# Tuning a minibinder against bacterial phosphoglycerate kinase

The chemical problem at this site on phosphoglycerate kinase is its mixed charge. Arginines and lysines share the surface with acidic side chains and glycine-rich stretches of backbone, all of which interact well with water. A binder has to make up for the water it displaces.

The target sequence: MNLFNLDDLKNDYKNVNINVFLRCDLNITENDYSRIDLSIPTILELLELDSVKKLIICTHLGRPKNSFDPELSTKNKIKPYLEEKLRRPIIHLNLNDNNDVEKLIKNVDKSIYLTENIRFSNGETSNGFGLISKIKSFSDVYVNDAFGASHRKHASVYGISNEIKSYAGRLLEKEAEVIDSLGSSKSNTTLILGGAKIKDKVGILMNLVDKVQRILIGGGMVSSFLTKDFPETFSKKIYEDNRDKFFIPIDLVTANELTPESKTEKIDSELFNKDSFIVDIGPKTINEYSRIVNQSEIVIWNGSMGIFEWQSGYLGTKELIKSIMNSKCKTYAGGGSTIESINSFGTKDSFEHISSGGGAFLELLESGSLVGIDNLIKNE

The starting 68-residue minibinder: MKSSRRRRILENAREIIEYGRIDLDDFLDDYPDEEVDEFFANFPDLDYEEQAILFFAYKQLGYDKEDF

Predicted complex (target, then binder):
């Protein structure tokens, strides 16, 4: 995927002073600041450009119900953390306060701003023209580095990219590289899909079944394959016409109840009862899947093989992570549960890329692009 | 109407969410707003956090709506 990036921005504005509106995904979970750390390279690169006079950093936090929620304000944890990392003062900017916007426009000094949570602003989630016009009034160029939000038609993610010249940040550029790995008919690509419900994976299977050589199924959605209980959207072309690509567990760990204390049973998959819950893939399946991973050139992984948080459900996920760590394959992983399992059982260094945005990653694989990326693609 | 099954499901899902340090709002952002809103509308007696936890159980843990 060929994107307008920061190198292009640098070349386009060598001798011109500009204000940059930078959309990041700076969400924090408890004491985990890793999403902010992923945005630091883009921020630092922009700050080193003489042409960049005002850098306006924008993010969302959570899903606020009201126009203000102190727990979701960017003032509390994000602003001090960024100030420490950048060793620069940051001016907090409330886009709902016309005095703040007026002060921004009148400010002649080289400055860094951090907006209040953009989801406090009317029009963000509805892609509202009013908010887009406001951002446009103080911005010369747009940089999108918010991969995790880039599947959403929001004003600060999508709408502004229709109005002003737009570029990909370094994180967004890196995340989009997975598409470049898909499409070589000579690559030995394995797709690992976990998760509870097959209906959530139909789109990715529809797009990828012709692009990958092997598909390893895990998680609760294995039940759909064993009982042939598929949604209407699950076409025969996906599975029946490509049956030779699909690997369905030959054994399972099951329980009568989804609790950490439930008694589990290892069963051959032919004995699976639809009233039971799948907690993990079985040891025979683990051995087969590990062998396939070791033979793969590229692995794309979304979703865990079991309930890895439980003593009874972690082995399939742990063993596949170990196989990736011990192999030469290039692995792209995404989704919150997949990331957490890697943190628990492995090391991020063994993966070519670990996506910061689970739903955005899936949608990128499903459709080959995102609405937040579409206006950044170099045409023709 | 609440049931002992729904309460047990909420407790189990909450433990998994806390262990995994899952940000529920970030999780909900992975799905279309229409899907989330339709699900939440079926449980008007639950608060937002409980609705989000139940949605997690439905999408990630393999429970069906009938399991409540």
């Amino acid at each position: 995927m060929n994107l307008f990036n920061l190198d292009d921005l640098k070349n386009d504005y060598k001798n011109v002073n500009i204000n940059v509106f930078l959309r990041c995904d700076l969400n924090i979970t408890e004491n985990d600041y890793s999403r902010i750390d992923l945005s630091i390279p883009t921020i630092l690169e922009l700050l080193e450009l003489d042409s960049v006079k005002k850098l306006i950093i924008c993010t969302h936090l959570g899903r606020p119900k009201n126009s203000f929620d102190p727990e979701l304000s960017t003032k509390n944890k994000i602003k001090p953390y960024l100030e420490e990392k950048l060793r620069r003062p940051i001016i907090h900017l409330n886009l709902n306060d016309n005095n703040d916007v007026e002060k921004l426009i009148k400010n002649v000094d080289k400055s860094i701003y951090l907006t209040e949570n953009i989801r406090f602003s009317n029009g963000e989630t509805s892609n509202g023209f009013g908010l887009i016009s406001k951002i446009k009034s103080f911005s010369d160029v747009y940089v999108n580095d918010a991969f995790g939000a880039s599947h959403r038609k929001h004003a600060s993610v999508y709408g502004i990219s229709n109005e002003i010249k737009s570029y990909a940040g370094r994180l967004l550029e890196k995340e989009a590289e997975v598409i470049d790995s898909l499409g070589s008919s000579k690559s030995n690509t394995t797709l690992i899909l976990g998760g509870a419900k097959i209906k959530d994976k139909v789109g990715i299977l529809m797009n990828l079944v012709d692009k990958v050589q092997r598909i390893l199924i895990g998680g609760g959605m294995v039940s759909s394959f064993l009982t042939k209980d598929f949604p209407e959207t699950f076409s025969k072309k996906i599975y029946e016409d490509n049956r030779d690509k699909f690997f369905i567990p030959i054994d399972l760990v099951t329980a009568n109840e989804l609790t950490p204390e439930s008694k589990t049973e290892k069963i051959d998959s032919e004995l699976f009862n639809k009233d039971s819950f799948i907690v993990d893939i079985g040891p025979k399946t683990i051995n087969e899947y590990s062998r396939i991973v070791n033979q793969s050139e590229i692995v794309i992984w979304n979703g865990s093989m079991g309930i890895f948080e439980w003593q009874s459900g972690y082995l399939g996920t742990k063993e596949l992570i170990k196989s990736i760590m011990n192999s030469k394959c290039k692995t792209y992983a995404g989704g919150g549960s997949t990331i957490e399992s890697i943190n628990s059982f492995g090391t991020k260094d063994s993966f070519e890329h670990i996506s910061s945005g689970g739903g955005a990653f899936l949608e990128l694989l499903e459709s080959g692009s995102l609405v937040g990326i579409d206006n950044l693609i170099k045409n023709e | 109407m609440k049931s002992s099954r729904r309460r047990r499901i909420l407790e189990n899902a909450r433990e998994i969410i806390e262990y995994g340090r899952i940000d529920l709002d970030d999780f909900l952002d992975d799905y279309p707003d229409e899907e989330v809103d339709e699900f939440f509308a079926n449980f008007p007696d639950l608060d937002y956090e409980e609705q989000a936890i139940l949605f997690f159980a439905y999408k990630q843990l393999g429970y069906d709506k009938e399991d409540f």

Nothing here is measured in a lab: the structures are computed, and each effect is judged from the predicted interface.

## 1. N12I/D64E

N12I/D64E is expected to enhance affinity greatly, and this mutant becomes the current lead. In the binder's first helix, Asn12 rests against target Thr259, whereas Ile12 also reaches Pro260. A branched hydrocarbon plausibly suits the threonine methyl and proline ring better than an amide does.

At binder loop position 64, glutamate keeps the salt bridge that aspartate makes with target Lys197. Binder Arg8 also gains a salt bridge to target Glu261. The added packing makes Ile12 the tempting explanation, but neither mutation is tested alone.

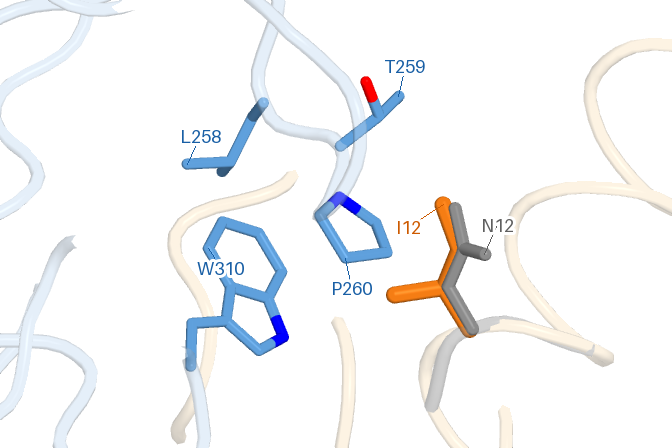
N12I with target Leu258, Thr259, Pro260 and Trp310, showing the old side chain in gray, the new one in orange and target residues in blue. The close-ups each come from a single predicted structure, whose polar contacts are dashed; the text counts only contacts that most of the models share.

## 2. R8A

With R8A, affinity is expected to fall, so the current lead stands. Arg8, in the binder's first helix, pairs with target Glu261, while alanine finds no lasting partner. The likely cost is the loss of a long, positive side chain that can reach this acidic loop.

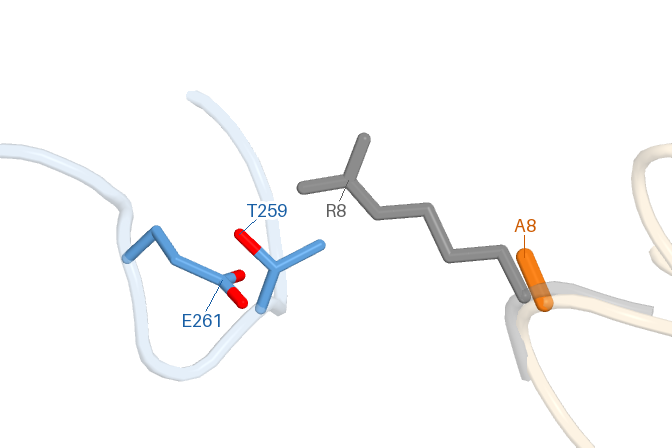
R8A beside target Thr259 and Glu261.

## 3. I16A/D30E/Y31F

The triple mutant I16A/D30E/Y31F is expected to enhance affinity, and all three mutations carry forward. In the first helix, Ala16 keeps isoleucine's contact with target Glu309 but gives up Trp310, which binder Ile12 now touches.

In the second helix, Asp30 lies against target Gly359 and hydrogen-bonds to its backbone. The longer Glu30 bonds to the backbone of Gly336 instead and fits against Gly335, Gly358 and Gly359. Glycines leave their backbone accessible, which may suit a carboxylate with enough reach.

In the following loop, Phe31 loses tyrosine's backbone hydrogen bond to target Arg152 and only grazes Asp200. Binder Lys59 gains packing against that same aspartate, although binder Glu35 brings a like charge near it. The hydrogen bond from binder Asp23 to target Asn27 disappears, as does the packing of binder Asp29 against target Arg63. No single mutation can take credit for the net gain.

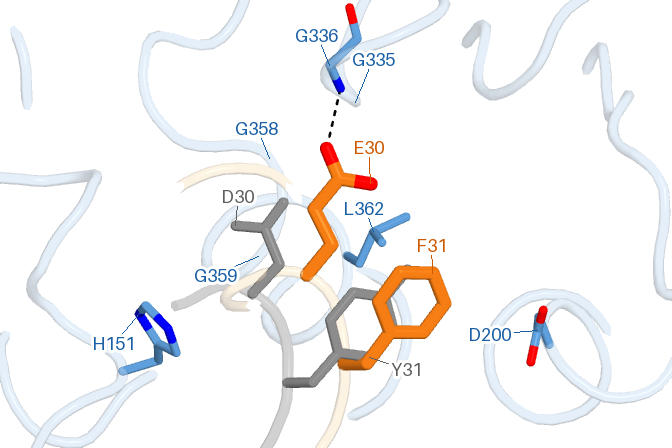
D30E and Y31F with target His151, Asp200, Gly335, Gly336, Gly358, Gly359 and Leu362.

## 4. Y58D

Y58D leaves predicted affinity about the same and is not kept. Tyr58, in the binder's fourth helix, leans on target Lys197. Aspartate replaces that packing with a salt bridge and a backbone hydrogen bond to the same lysine, while binder Lys59 ends up near the like charge of target Lys199. The polar gains may simply offset the lost packing and added repulsion.

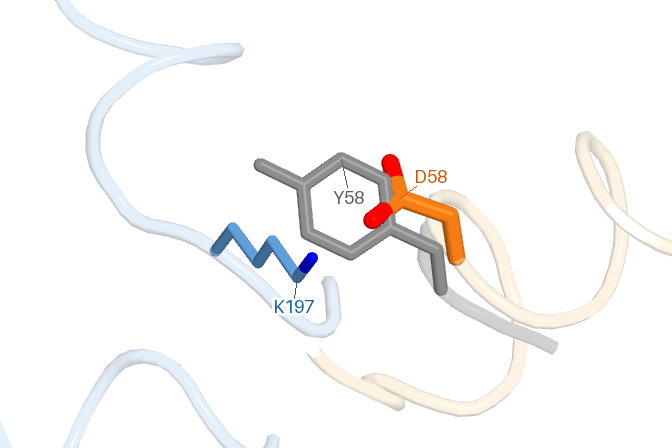
Y58D next to target Lys197.

## 5. R21K

No appreciable change in affinity is expected from R21K, and the current lead retains arginine. Either side chain at this binder loop position only brushes target Glu340, so a swap that preserves charge probably has little to disturb.

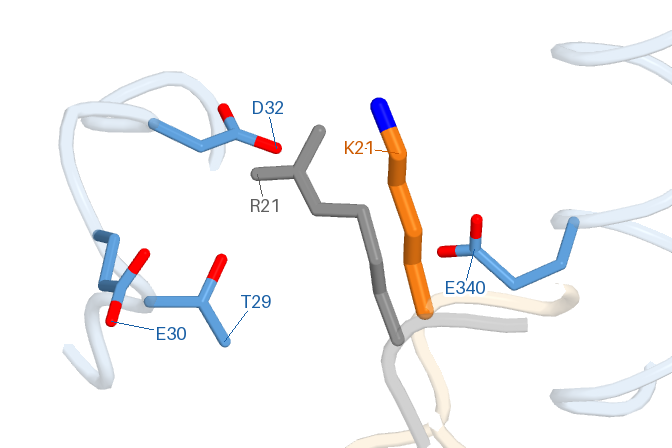
R21K with target Thr29, Glu30, Asp32 and Glu340.

## 6. F31N/Y63A

Together, F31N/Y63A are expected to reduce affinity sharply, and both are dropped. Binder loop residue Tyr63 sits against target Leu258 and hydrogen-bonds to its backbone. Alanine loses both interactions, keeping only its own backbone bond to target Lys197.

In the other mutated loop, Asn31 trades phenylalanine's marginal contact with target Asp200 for a backbone bond to Arg152. Elsewhere, binder Ile12 leaves target Trp310, binder Asp29 loses its salt bridge to target Arg152, and binder Lys59 stops packing against target Asp200. Removing the tyrosine is a plausible cause, though a cost from Asn31 cannot be excluded.

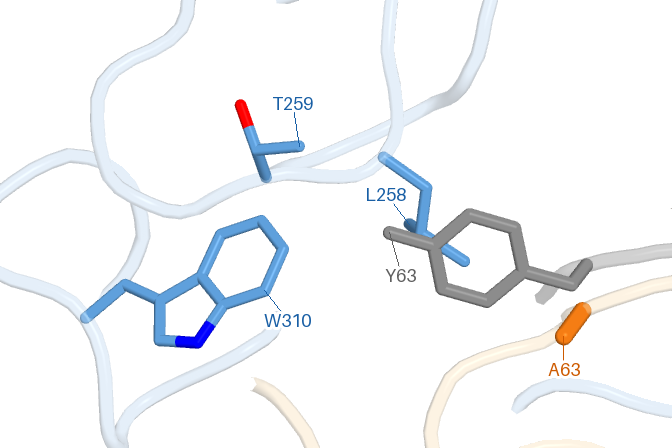
Y63A with target Leu258, Thr259 and Trp310.

## 7. E30L

E30L is expected to reduce affinity greatly, so Glu30 stays. In the current lead, this second-helix glutamate nestles among target Gly335, Gly358 and Gly359 and bonds to the backbone of Gly336. The mutant cannot be placed reliably on the target, leaving its contacts unknown. Leucine offers bulk but no side-chain hydrogen bond acceptor, which suggests that this glycine-rich patch needs a polar partner.

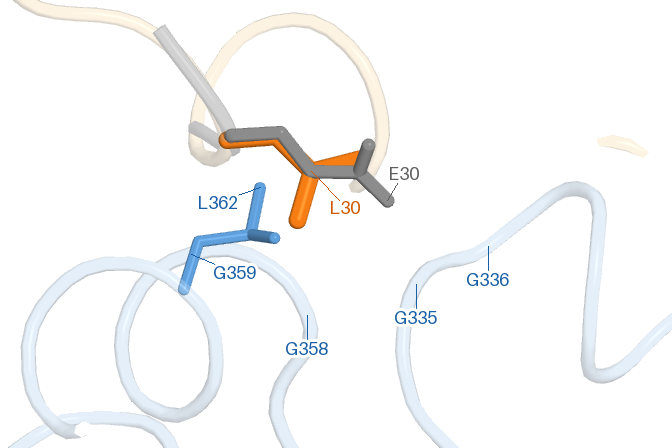
E30L, overlaid on the earlier design's pose, with target Gly335, Gly336, Gly358, Gly359 and Leu362.

## 8. Q60L

For Q60L, the expectation is reduced affinity, and the current lead is unchanged. Gln60, in the binder's fourth helix, hydrogen-bonds to target Glu309. Leucine cannot do so and makes only glancing contact with target Ala196 and Ser337, apparently too little to replace the bond.

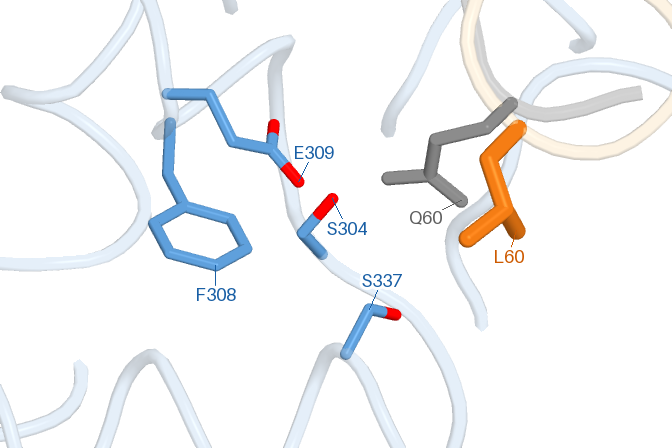
Q60L among target Ser304, Phe308, Glu309 and Ser337.

## 9. D29F/E30D

A large reduction in affinity is expected for D29F/E30D, which is set aside. In the current lead's second helix, Asp29 forms salt bridges with target Arg63 and Arg152, while Glu30 occupies the glycine-rich patch. The mutant has no dependable modelled position.

Phenylalanine removes a negative charge beside the arginines, and aspartate shortens the reach toward target Gly336. Earlier designs accommodate Asp30, so D29F is the stronger suspect, but this pair does not isolate it.

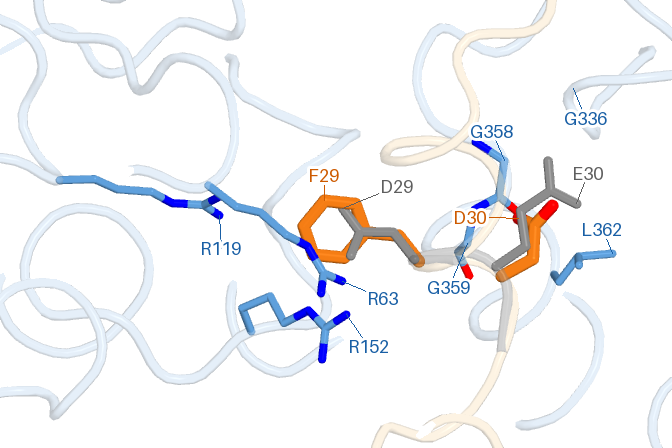
D29F/E30D, overlaid on the earlier design's pose, with target Arg63, Arg119, Arg152, Gly336, Gly358, Gly359 and Leu362.

## 10. Q60H

Q60H is expected to enhance affinity and joins the current lead. Like glutamine, histidine at this fourth-helix position hydrogen-bonds to target Glu309, and it also packs against that residue. Binder Asp23 regains its hydrogen bond to target Asn27. Taken with Q60L, this suggests that the position rewards a hydrogen bond donor, with a further benefit when the donor is a flat ring.

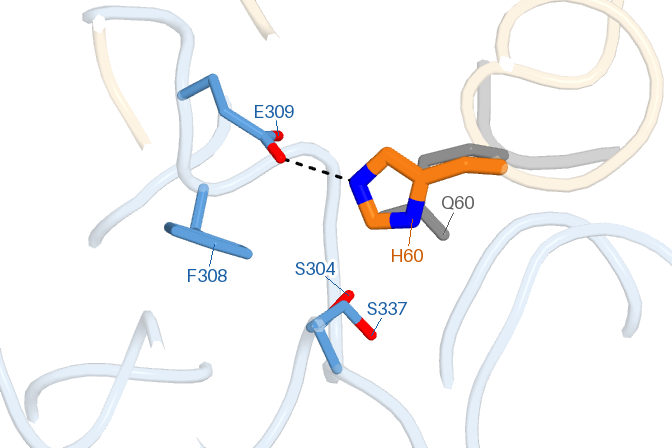
Q60H among target Ser304, Phe308, Glu309 and Ser337.

## 11. A16Y/F31R/G62D

Combining A16Y/F31R/G62D is expected to reduce affinity severely, and none carries forward. In the current lead, first-helix Ala16 touches target Glu309, the loop backbone at Phe31 now bonds to target Arg152, and loop residue Gly62 skims target Ala196, Lys197 and Leu258.

The mutant's placement is too uncertain for its contacts to explain the loss. Tyrosine might crowd target Glu309, arginine might repel target Arg152, or aspartate might strain a loop that relies on glycine's flexibility.

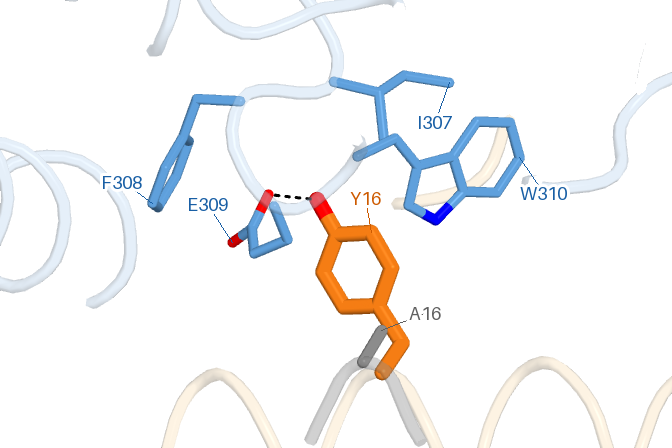
A16Y with target Ile307, Phe308, Glu309 and Trp310.

## 12. R8K

Affinity is expected to hold roughly steady with R8K, so the current lead keeps Arg8. The salt bridge from this first-helix position moves from target Glu261 to Glu257, and binder Asp23 loses a hydrogen bond to target Thr29. Alongside R8A, this implies that reaching the acidic loop with a positive charge matters more than which glutamate receives it.

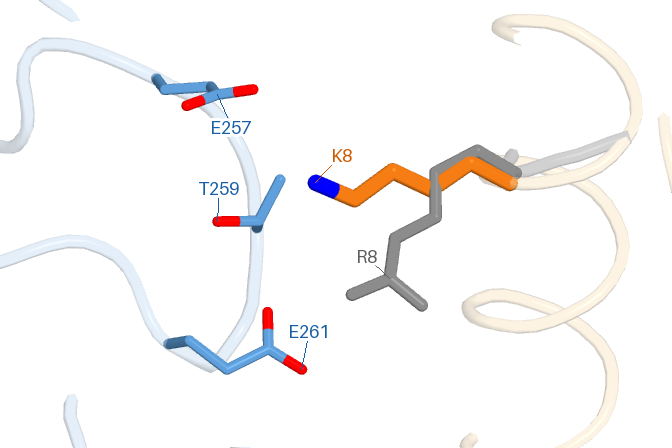
R8K beside target Glu257, Thr259 and Glu261.

## 13. D23L/D29K/D33T

D23L/D29K/D33T is expected to reduce affinity greatly and is discarded. In the current lead, loop residue Asp23 hydrogen-bonds to target Asn27 and Thr29. Second-helix Asp29 pairs with target Arg119 and Arg152, and its backbone bonds to His151 and Arg152. Third-helix Asp33 also pairs with target Arg152.

No trustworthy arrangement emerges for the mutant. Stripping these carboxylates and putting lysine beside the arginines probably spoils the charge match, though each mutation's share is unknown.

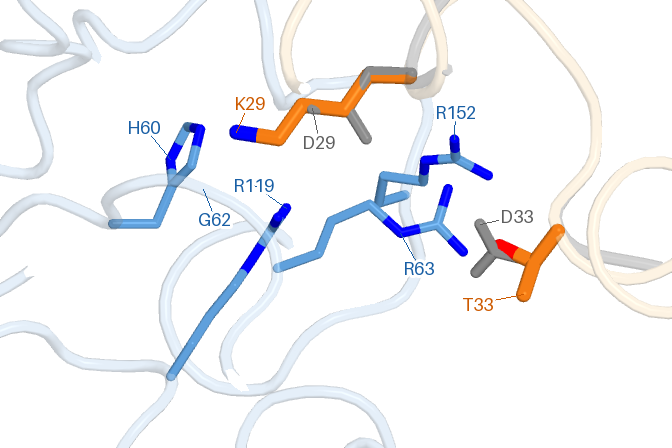
D29K and D33T, overlaid on the earlier design's pose, with target His60, Gly62, Arg63, Arg119 and Arg152.

## What this target wants from a binder

The best design overall is mutant 10, which carries N12I/I16A/D30E/Y31F/Q60H/D64E and is expected to have much higher affinity than the start.

Its sequence: MKSSRRRRILEIAREAIEYGRIDLDDFLDEFPDEEVDEFFANFPDLDYEEQAILFFAYKHLGYEKEDF

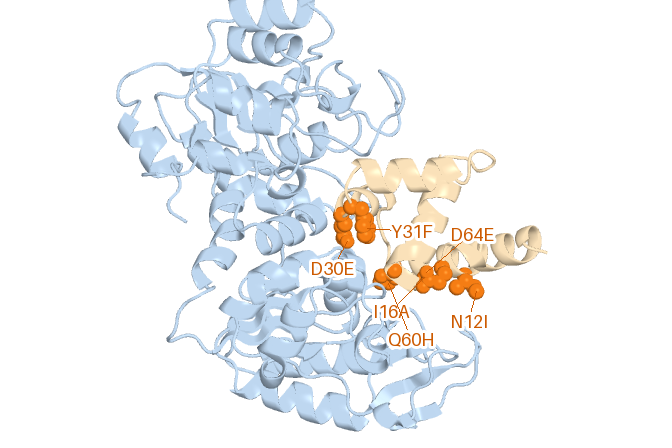
The whole final complex, with the target pale blue, the binder pale orange and side chains that differ from the start as orange spheres.

The single mutations give the clearest advice. The predictions favor glutamate at binder position 30 against the target's glycine-rich backbone, histidine at 60 to bond with and pack against target Glu309, and arginine or lysine at 8 near target Glu257 and Glu261. They disfavor leucine at 30 or 60 and alanine at 8.

With less certainty, since the evidence comes from combined mutations, they favor aspartates at binder positions 29 and 33 facing the target's arginines, and at 23 facing its Asn27 and Thr29. They also favor binder Ile12 against target Pro260 and Trp310, binder Tyr63 against target Leu258, and small residues at 16 and 62 alongside Phe31. Lysine at binder position 21 and aspartate at 58 make little difference. Above all, the predictions favor keeping hydrophobic or positive replacements away from the binder's acidic pair, Asp29 and Glu30.